Client: My target is FabZ, a dehydratase of bacterial fatty acid synthesis, from a BD1-7 clade bacterium.

Target sequence: MPTPLQCEKQDNKVRADIAITDDLLYFPGHFPGQPILPGFAMIDWVMQLAQSHFELPLEAFEPMQMEVVKFKNVVQPGITITLDVEYRNERVYYVISSDQGEHCSGRILVNQTDT

Starting binder, a 63-residue minibinder: SEEERRKLRKKVVKIAKKYGVDDPEPEEFLKMVQELLKEAKNMSPREKFIFYDIADQYVYLNQ

Computed backbone of the complex, before any changes:
């Protein structure tokens, strides 16, 4: 995950602004035309934010259980996206957006350890 | 390399075919996304980028 321009945590919510630049996409010559930031990469970044900021164990997403996943507008280089991540009710809620609108959103179940 | 890319494409295709890549139901789409993320979990950062780039084709084509 790239270093955010801003990253702010408040209670059970984290907001990170990430600039999407051409050099983030290591795909020179992979496809003709415009590179796209994969939607799956953004979900991976959400999980990294949640594990880091909410102190979730590595096993929190094993097995991976998504209750909602939506992919909307594609992300291309030249914009800044905002990752809004909230941890509540044993779930990670996320919305990824920019001034172009929503790019993806979802809800991931967090596996509780047997404590 | 192109060999590495072909190996990762085969993994993506194998998973996508299980869930009706041409005509997925909403529940099947969710399961496909879950399984793709699980498959990538232990991949290197380089392998993840290649895998996700290939997988993205099945996400936006089938929405």
């Amino acid at each position: 995950m790239p270093t955010p321009l801003q990253c702010e945590k408040q209670d059970n919510k984290v907001r990170a602004d990430i600039a999407i630049t051409d050099d983030l996409l290591y795909f020179p010559g992979h496809f003709p035309g415009q590179p796209i930031l994969p939607g799956f990469a953004m979900i991976d970044w959400v999980m990294q934010l949640a594990q880091s900021h909410f102190e979730l164990p590595l096993e929190a997403f094993e097995p991976m259980q998504m209750e909602v996943v939506k992919f909307k507008n594609v992300v291309q280089p030249g914009i800044t996206i905002t990752l809004d991540v909230e941890y509540r009710n044993e779930r990670v809620y996320y919305v990824i957006s920019s001034d172009q609108g929503e790019h993806c959103s979802g809800r991931i179940l967090v596996n509780q350890t047997d404590t | 390399s192109e060999e590495e890319r072909r190996k990762l494409r085969k993994k993506v295709v194998k998973i996508a075919k299980k869930y009706g890549v041409d005509d997925p139901e909403p529940e099947e789409f969710l399961k496909m996304v879950q399984e793709l993320l699980k498959e990538a979990k232990n991949m290197s950062p380089r392998e993840k980028f290649i895998f996700y780039d290939i997988a993205d084709q099945y996400v936006y084509l089938n929405q």

Where does the binder sit?

Consultant: Its second and third helices lie around the target's F40 and along the loop from E62 to V74. Every structure and binding effect here is computed rather than measured.

Client: Take F29->W/L36->D/Y60->L. In the binder, F29 touches the target's V69 and F71, L36 its F40, and Y60 its F71 and V74. A help, a hindrance, or neither?

Consultant: A large predicted hindrance against the start, with no reliable pose. Placing a charge beside the target's F40 may be costly, but the swaps cannot be separated.

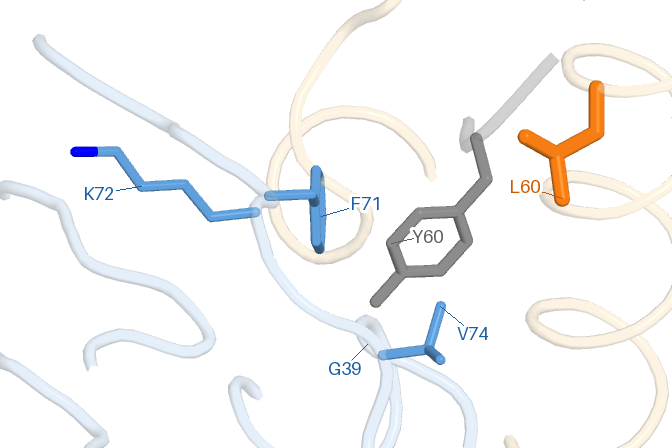
Y60->L overlaid on the earlier pose near target F71 and V74, with the old side chain gray, the new one orange and target residues blue. Here and below, any dashes link polar atoms that lie close in one sampled model; the description keeps to bonds found in a majority of the models.

Client: Back on the starting binder, Q34 lies against target M64 to M66 and hydrogen-bonds to the M66 backbone. Is binding lost with Q34->S/Y60->R?

Consultant: No, predicted binding is gained, making this the best design so far. S34 keeps that bond, while R60 trades contact with target F71 for a hydrogen bond to the K72 backbone. Binder L37 also reaches target M66. The extra polar anchor may help, though either swap could be responsible.

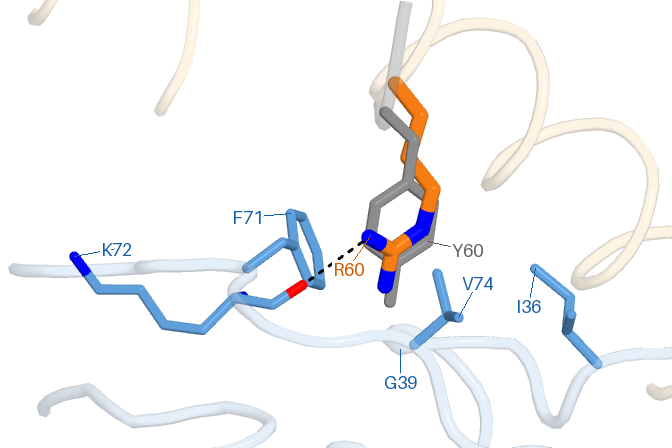
Y60->R beside target F71, K72 and V74.

Client: Building on that, evaluate R9->A/L30->D/K38->Q/A40->G. Binder L30 rests on target E67 to V69, K38 grazes target M64, and the other two have no steady contact.

Consultant: A better binder by prediction, so all four carry forward. D30 hydrogen-bonds to the backbone of target V68 and V69, and Q38 to that of M64. This loop seems to offer backbone groups that polar side chains can use and leucine cannot, although no swap is tested alone.

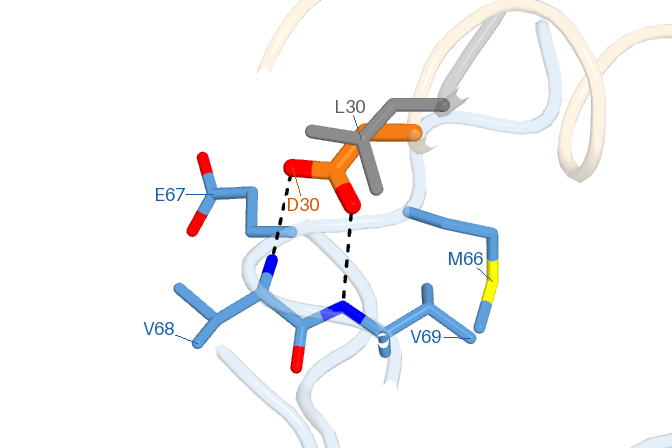
L30->D beside target M66 to V69.

Client: Does V33->L/I50->M make a better or a worse binder? Its V33 sits against target F40, V69 and F71, and its I50 against P28.

Consultant: A worse one, as modelled. L33 gains target M66 but loses F71, and M50 only brushes P28. Binder F29 leaves target V69 and F71, and Q38 loses its backbone bond. The longer leucine may push the helix out of place.

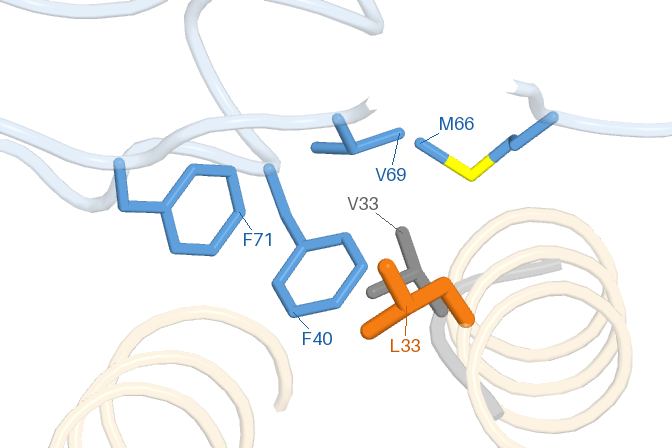
V33->L among target F40, M66, V69 and F71.

Client: Your verdict on Q38->M/K41->I/D53->L? Binder Q38 bonds to the target's M64 backbone, K41 forms a salt bridge with its E62, and D53 skims its I36 and P38.

Consultant: A severe hindrance to predicted binding, and no dependable pose emerges. These hydrophobic side chains can make neither the hydrogen bond nor the salt bridge, which may explain it.

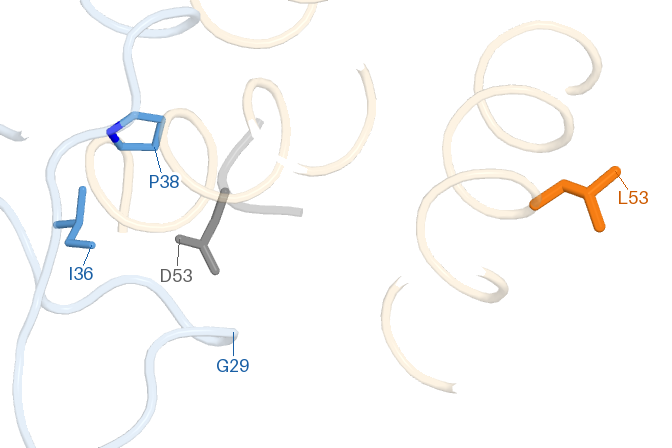
D53->L overlaid on the earlier pose near target G29, I36 and P38.

Client: Binder A55 touches target F40. Is binding lost with A55->Y?

Consultant: Yes, predicted binding declines sharply, and the binder cannot be placed with confidence. Several binder side chains already surround the target's F40, so a tyrosine probably has no room.

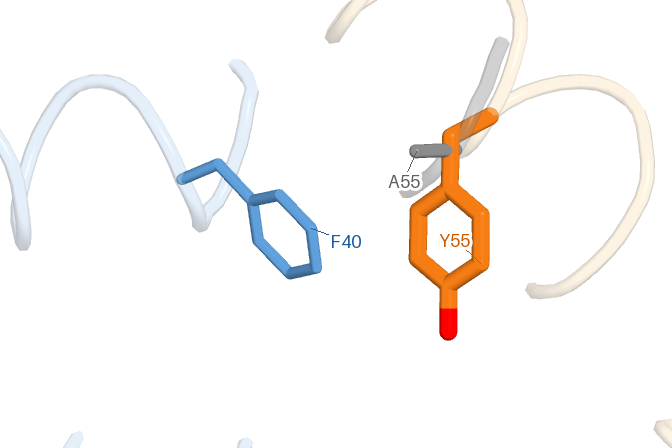
A55->Y beside target F40.

Client: Evaluate D30->V/Y52->D. Binder D30 bonds to the target's V68 and V69 backbone, and Y52 covers its P38, F40 and A41.

Consultant: A far worse binder in the prediction, without a trustworthy pose. Valine cannot make those side-chain hydrogen bonds, and aspartate puts a charge where a ring covered nonpolar surface. Either could be enough.

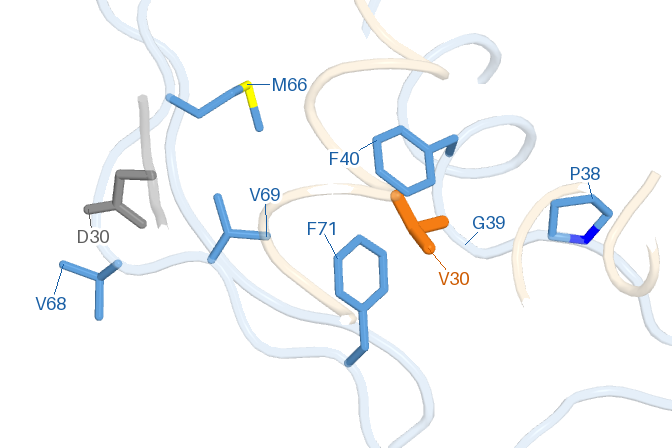
D30->V overlaid on the earlier pose near target M66, V68 and V69.

Client: Binder I50 contacts target P28. Does I50->A make a better or a worse binder?

Consultant: Much worse, by computation, with no settled pose. That modest contact hardly explains the size of the drop. The isoleucine may also support the binder's own fold.

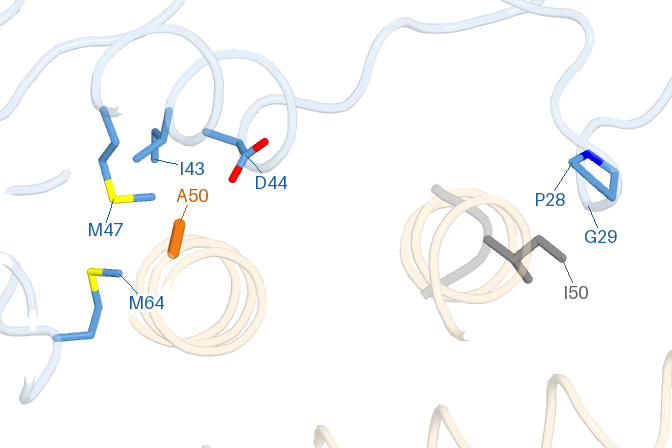
I50->A overlaid on the earlier pose, with target P28, G29, I43, D44, M47 and M64.

Client: Is D30->L/Q38->E/D53->E/Q57->E a help, a hindrance, or neither? Binder D30 and Q38 bond to the target's loop backbone, D53 grazes its I36 and P38, and Q57 has no steady contact.

Consultant: A major predicted hindrance, leaving the pose uncertain. Leucine gives up D30's bonds, but the starting binder docked with L30, so that is probably only part of it. Added negative charge might also be unwelcome near the target's D44 and E62.

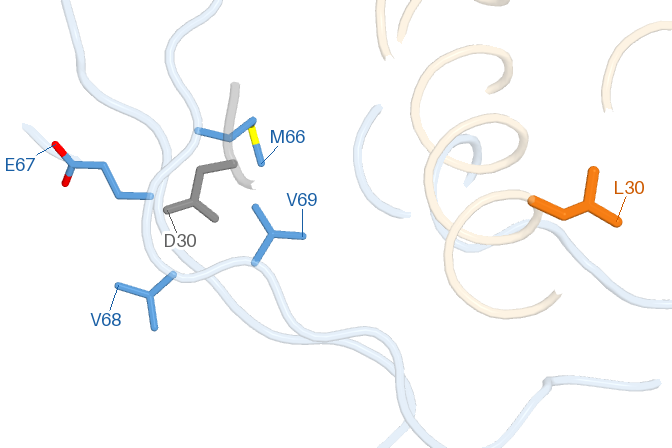
D30->L overlaid on the earlier pose near target M66 to V69.

Client: Binder D56 lies against target P38 and F40 and hydrogen-bonds to the G39 backbone. Is binding lost with D56->I?

Consultant: Yes, modelled binding declines. I56 keeps target P38 and F40 and adds F71, but the hydrogen bond is gone. Extra nonpolar contact apparently does not repay leaving that backbone without a partner.

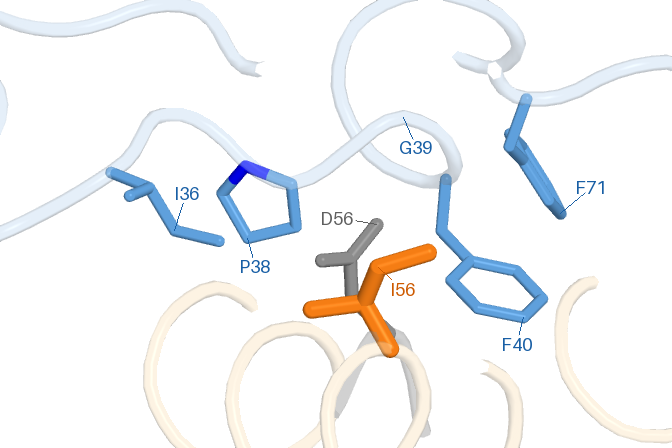
D56->I near target P38, G39, F40 and F71.

Client: Evaluate F29->L/F49->L. Binder F29 meets target V69 and F71, and F49 meets target F27.

Consultant: Predicted to be far worse, with no convincing pose. Both rings have aromatic partners on the target, and the smaller leucines may fill those spaces poorly. Which matters more is unresolved.

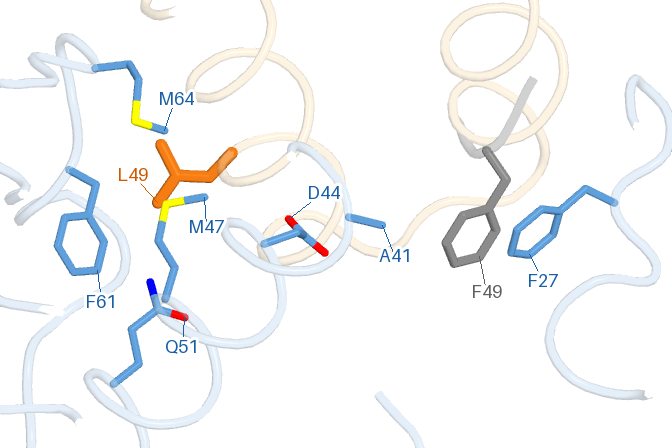
F49->L overlaid on the earlier pose, with target residues including F27, A41 and D44.

Client: Binder V59 touches target F40 and F71. Better or worse with V59->A?

Consultant: Better in predicted binding, and it becomes the best design so far. A59 still touches both rings, and binder R60 now reaches target F71. The smaller side chain probably lets the helix settle closer, and alanine also suits a helix better than valine.

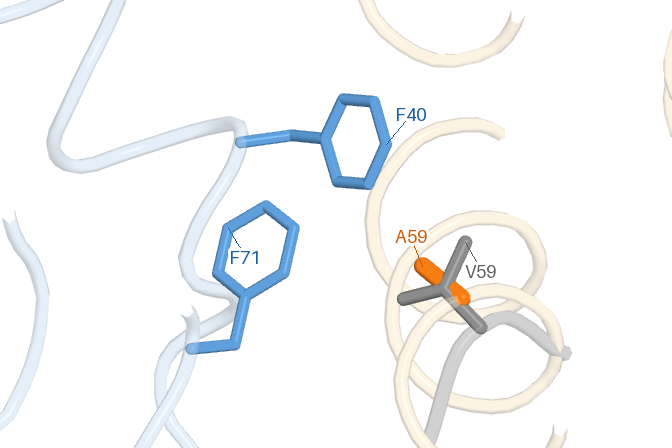
V59->A beside target F40 and F71.

Client: On that design, what is your verdict on P24->M/K41->R/D53->E? Binder P24 has no steady contact, K41 pairs with target E62, and D53 brushes target I36 and P38.

Consultant: A predicted help, so all three are kept. R41 rests on target M64 without the salt bridge, E53 skims target H30 and P38, and M24 makes no lasting contact. The contacts don't explain the gain, but the bridge to target E62 appears dispensable.

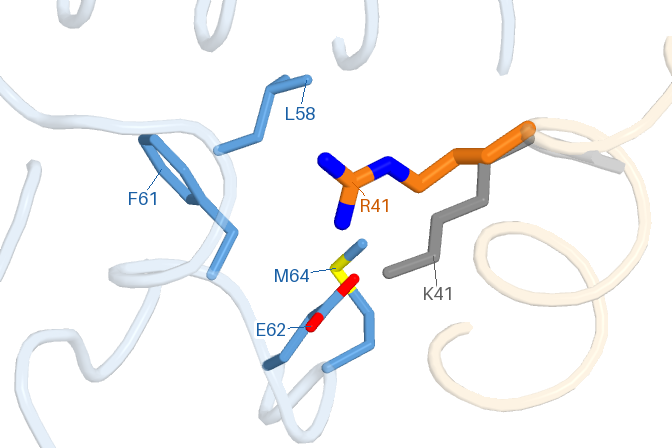
K41->R near target L58, F61, E62 and M64.

Client: Binder D56 still touches target P38 and bonds to the G39 backbone. Is binding lost with D56->V?

Consultant: Yes, computed binding falls steeply. V56 contacts target P38 and F40 without the hydrogen bond, and binder R60 slips off target F71. As with isoleucine, the missing backbone partner is the likely cause, and both branched residues also suit helices only moderately.

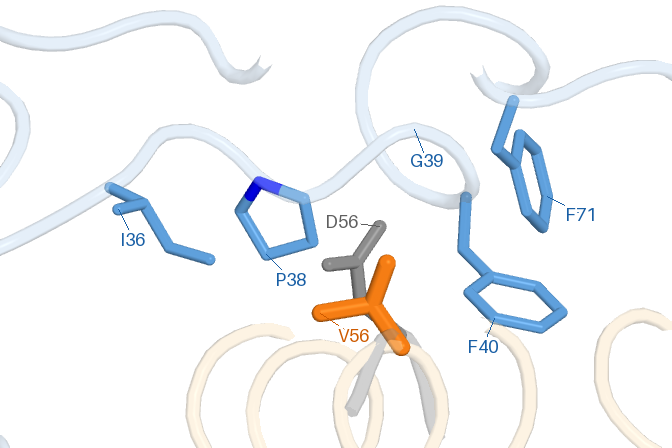
D56->V near target P38, G39 and F40.

Client: Evaluate S34->G/L37->F/R46->Q/R60->Y. Binder S34, R46 and R60 bond to the backbone of target M66, P28 and K72 respectively, with R60 also touching F71 and V74. Binder L37 nestles among target F40, I43, M64 and M66.

Consultant: A much worse binder, as predicted. G34 and Q46 lose their bonds, while Y60 keeps the one to target K72. F37 gains target D44 and M47 but loses M66, and binder A59 leaves target F40. A bulky ring and a helix-loosening glycine may together unseat the binder.

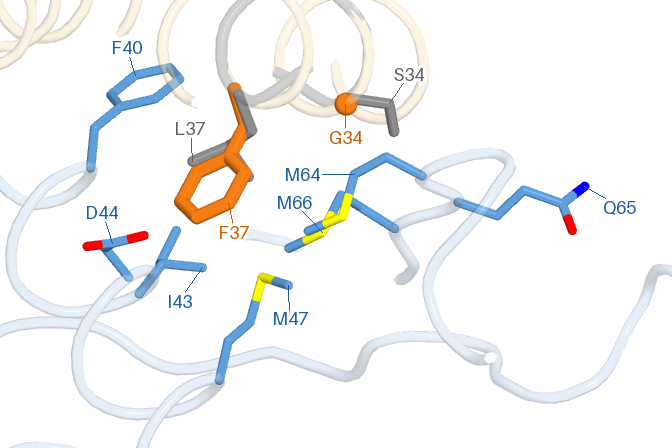
L37->F and S34->G near target F40, I43, D44, M47 and M64 to M66.

Client: Binder S34 touches target M64 as well as bonding to the M66 backbone. Does S34->E make a better or a worse binder?

Consultant: A worse one in the model. E34 keeps both interactions, and binder R41 even gains a salt bridge with target D44, so lost contacts are not the explanation. Since serine also replaced glutamine in an improved design, a short side chain may fit best.

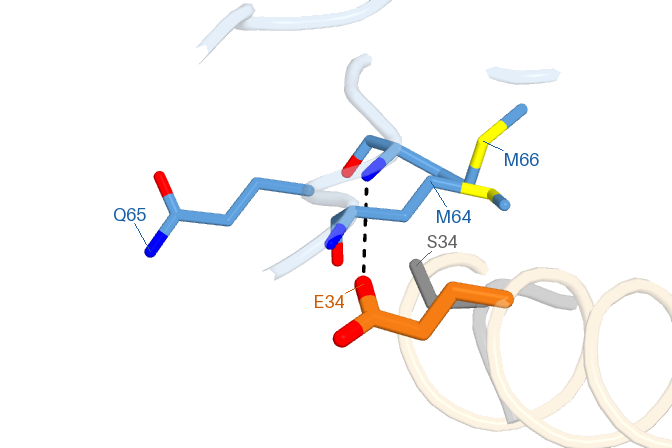
S34->E beside target M64, Q65 and M66.

Client: Binder E2 has no steady contact, and R46 bonds to the target's P28 backbone. Is E2->L/R46->M a help, a hindrance, or neither?

Consultant: Neither, really: predicted binding is about the same, and the swaps are not kept. Neither new residue holds a contact with the target, so R46's bond seems to contribute little.

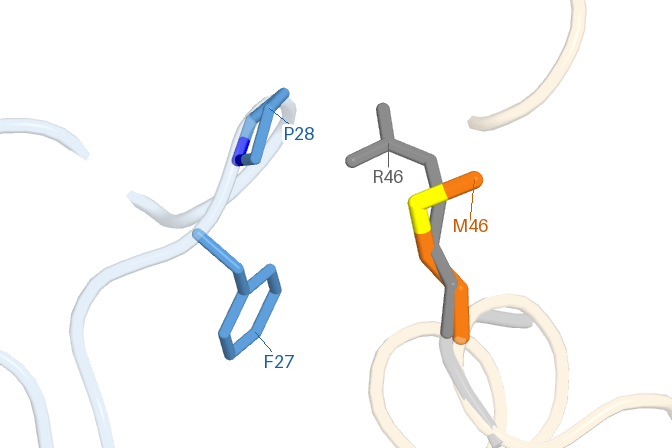
R46->M near target F27 and P28.

Client: Which design is best overall?

Consultant: The one carrying R9->A/P24->M/L30->D/Q34->S/K38->Q/A40->G/K41->R/D53->E/V59->A/Y60->R. Its predicted binding is far better than the start's, and its modelled interface is confident.

Final sequence: SEEERRKLAKKVVKIAKKYGVDDMEPEEFDKMVSELLQEGRNMSPREKFIFYEIADQYARLNQ

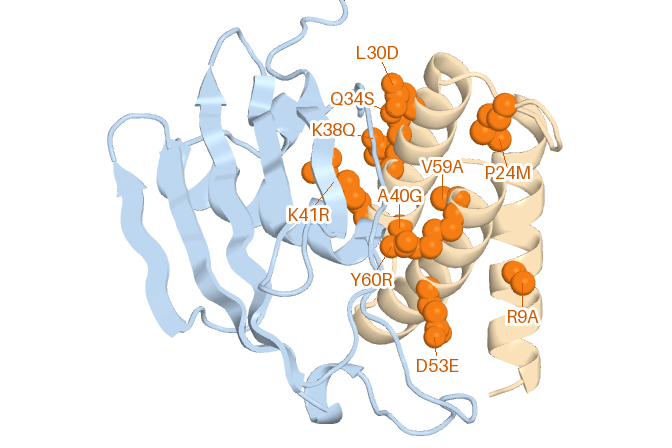
The final complex, with the target pale blue, the binder pale orange and side chains that differ from the start as orange spheres.

Client: What does this target want from a binder?

Consultant: The predictions favor a closely fitted nonpolar patch around the target's F40 and F71. On the binder, that means medium aliphatic side chains at V33, L36 and L37, rings at F29, F49 and Y52, and small residues at A55 and A59, with I50 retained.

They also favor polar side chains that reach the target's backbone: binder D56 to G39, D30 to V68 and V69, S34 to M66, and R60 to K72. The evidence is clearest for D56 and S34, each changed alone, whereas the binder's R46 bond and its salt bridge from position 41 look optional.

The predictions disfavor bulk at binder position 55, hydrophobic replacements for D56 and glutamate at 34. Less certainly, since those swaps came in groups, they disfavor enlarging V33 or L37 and putting charge at 36 or 52.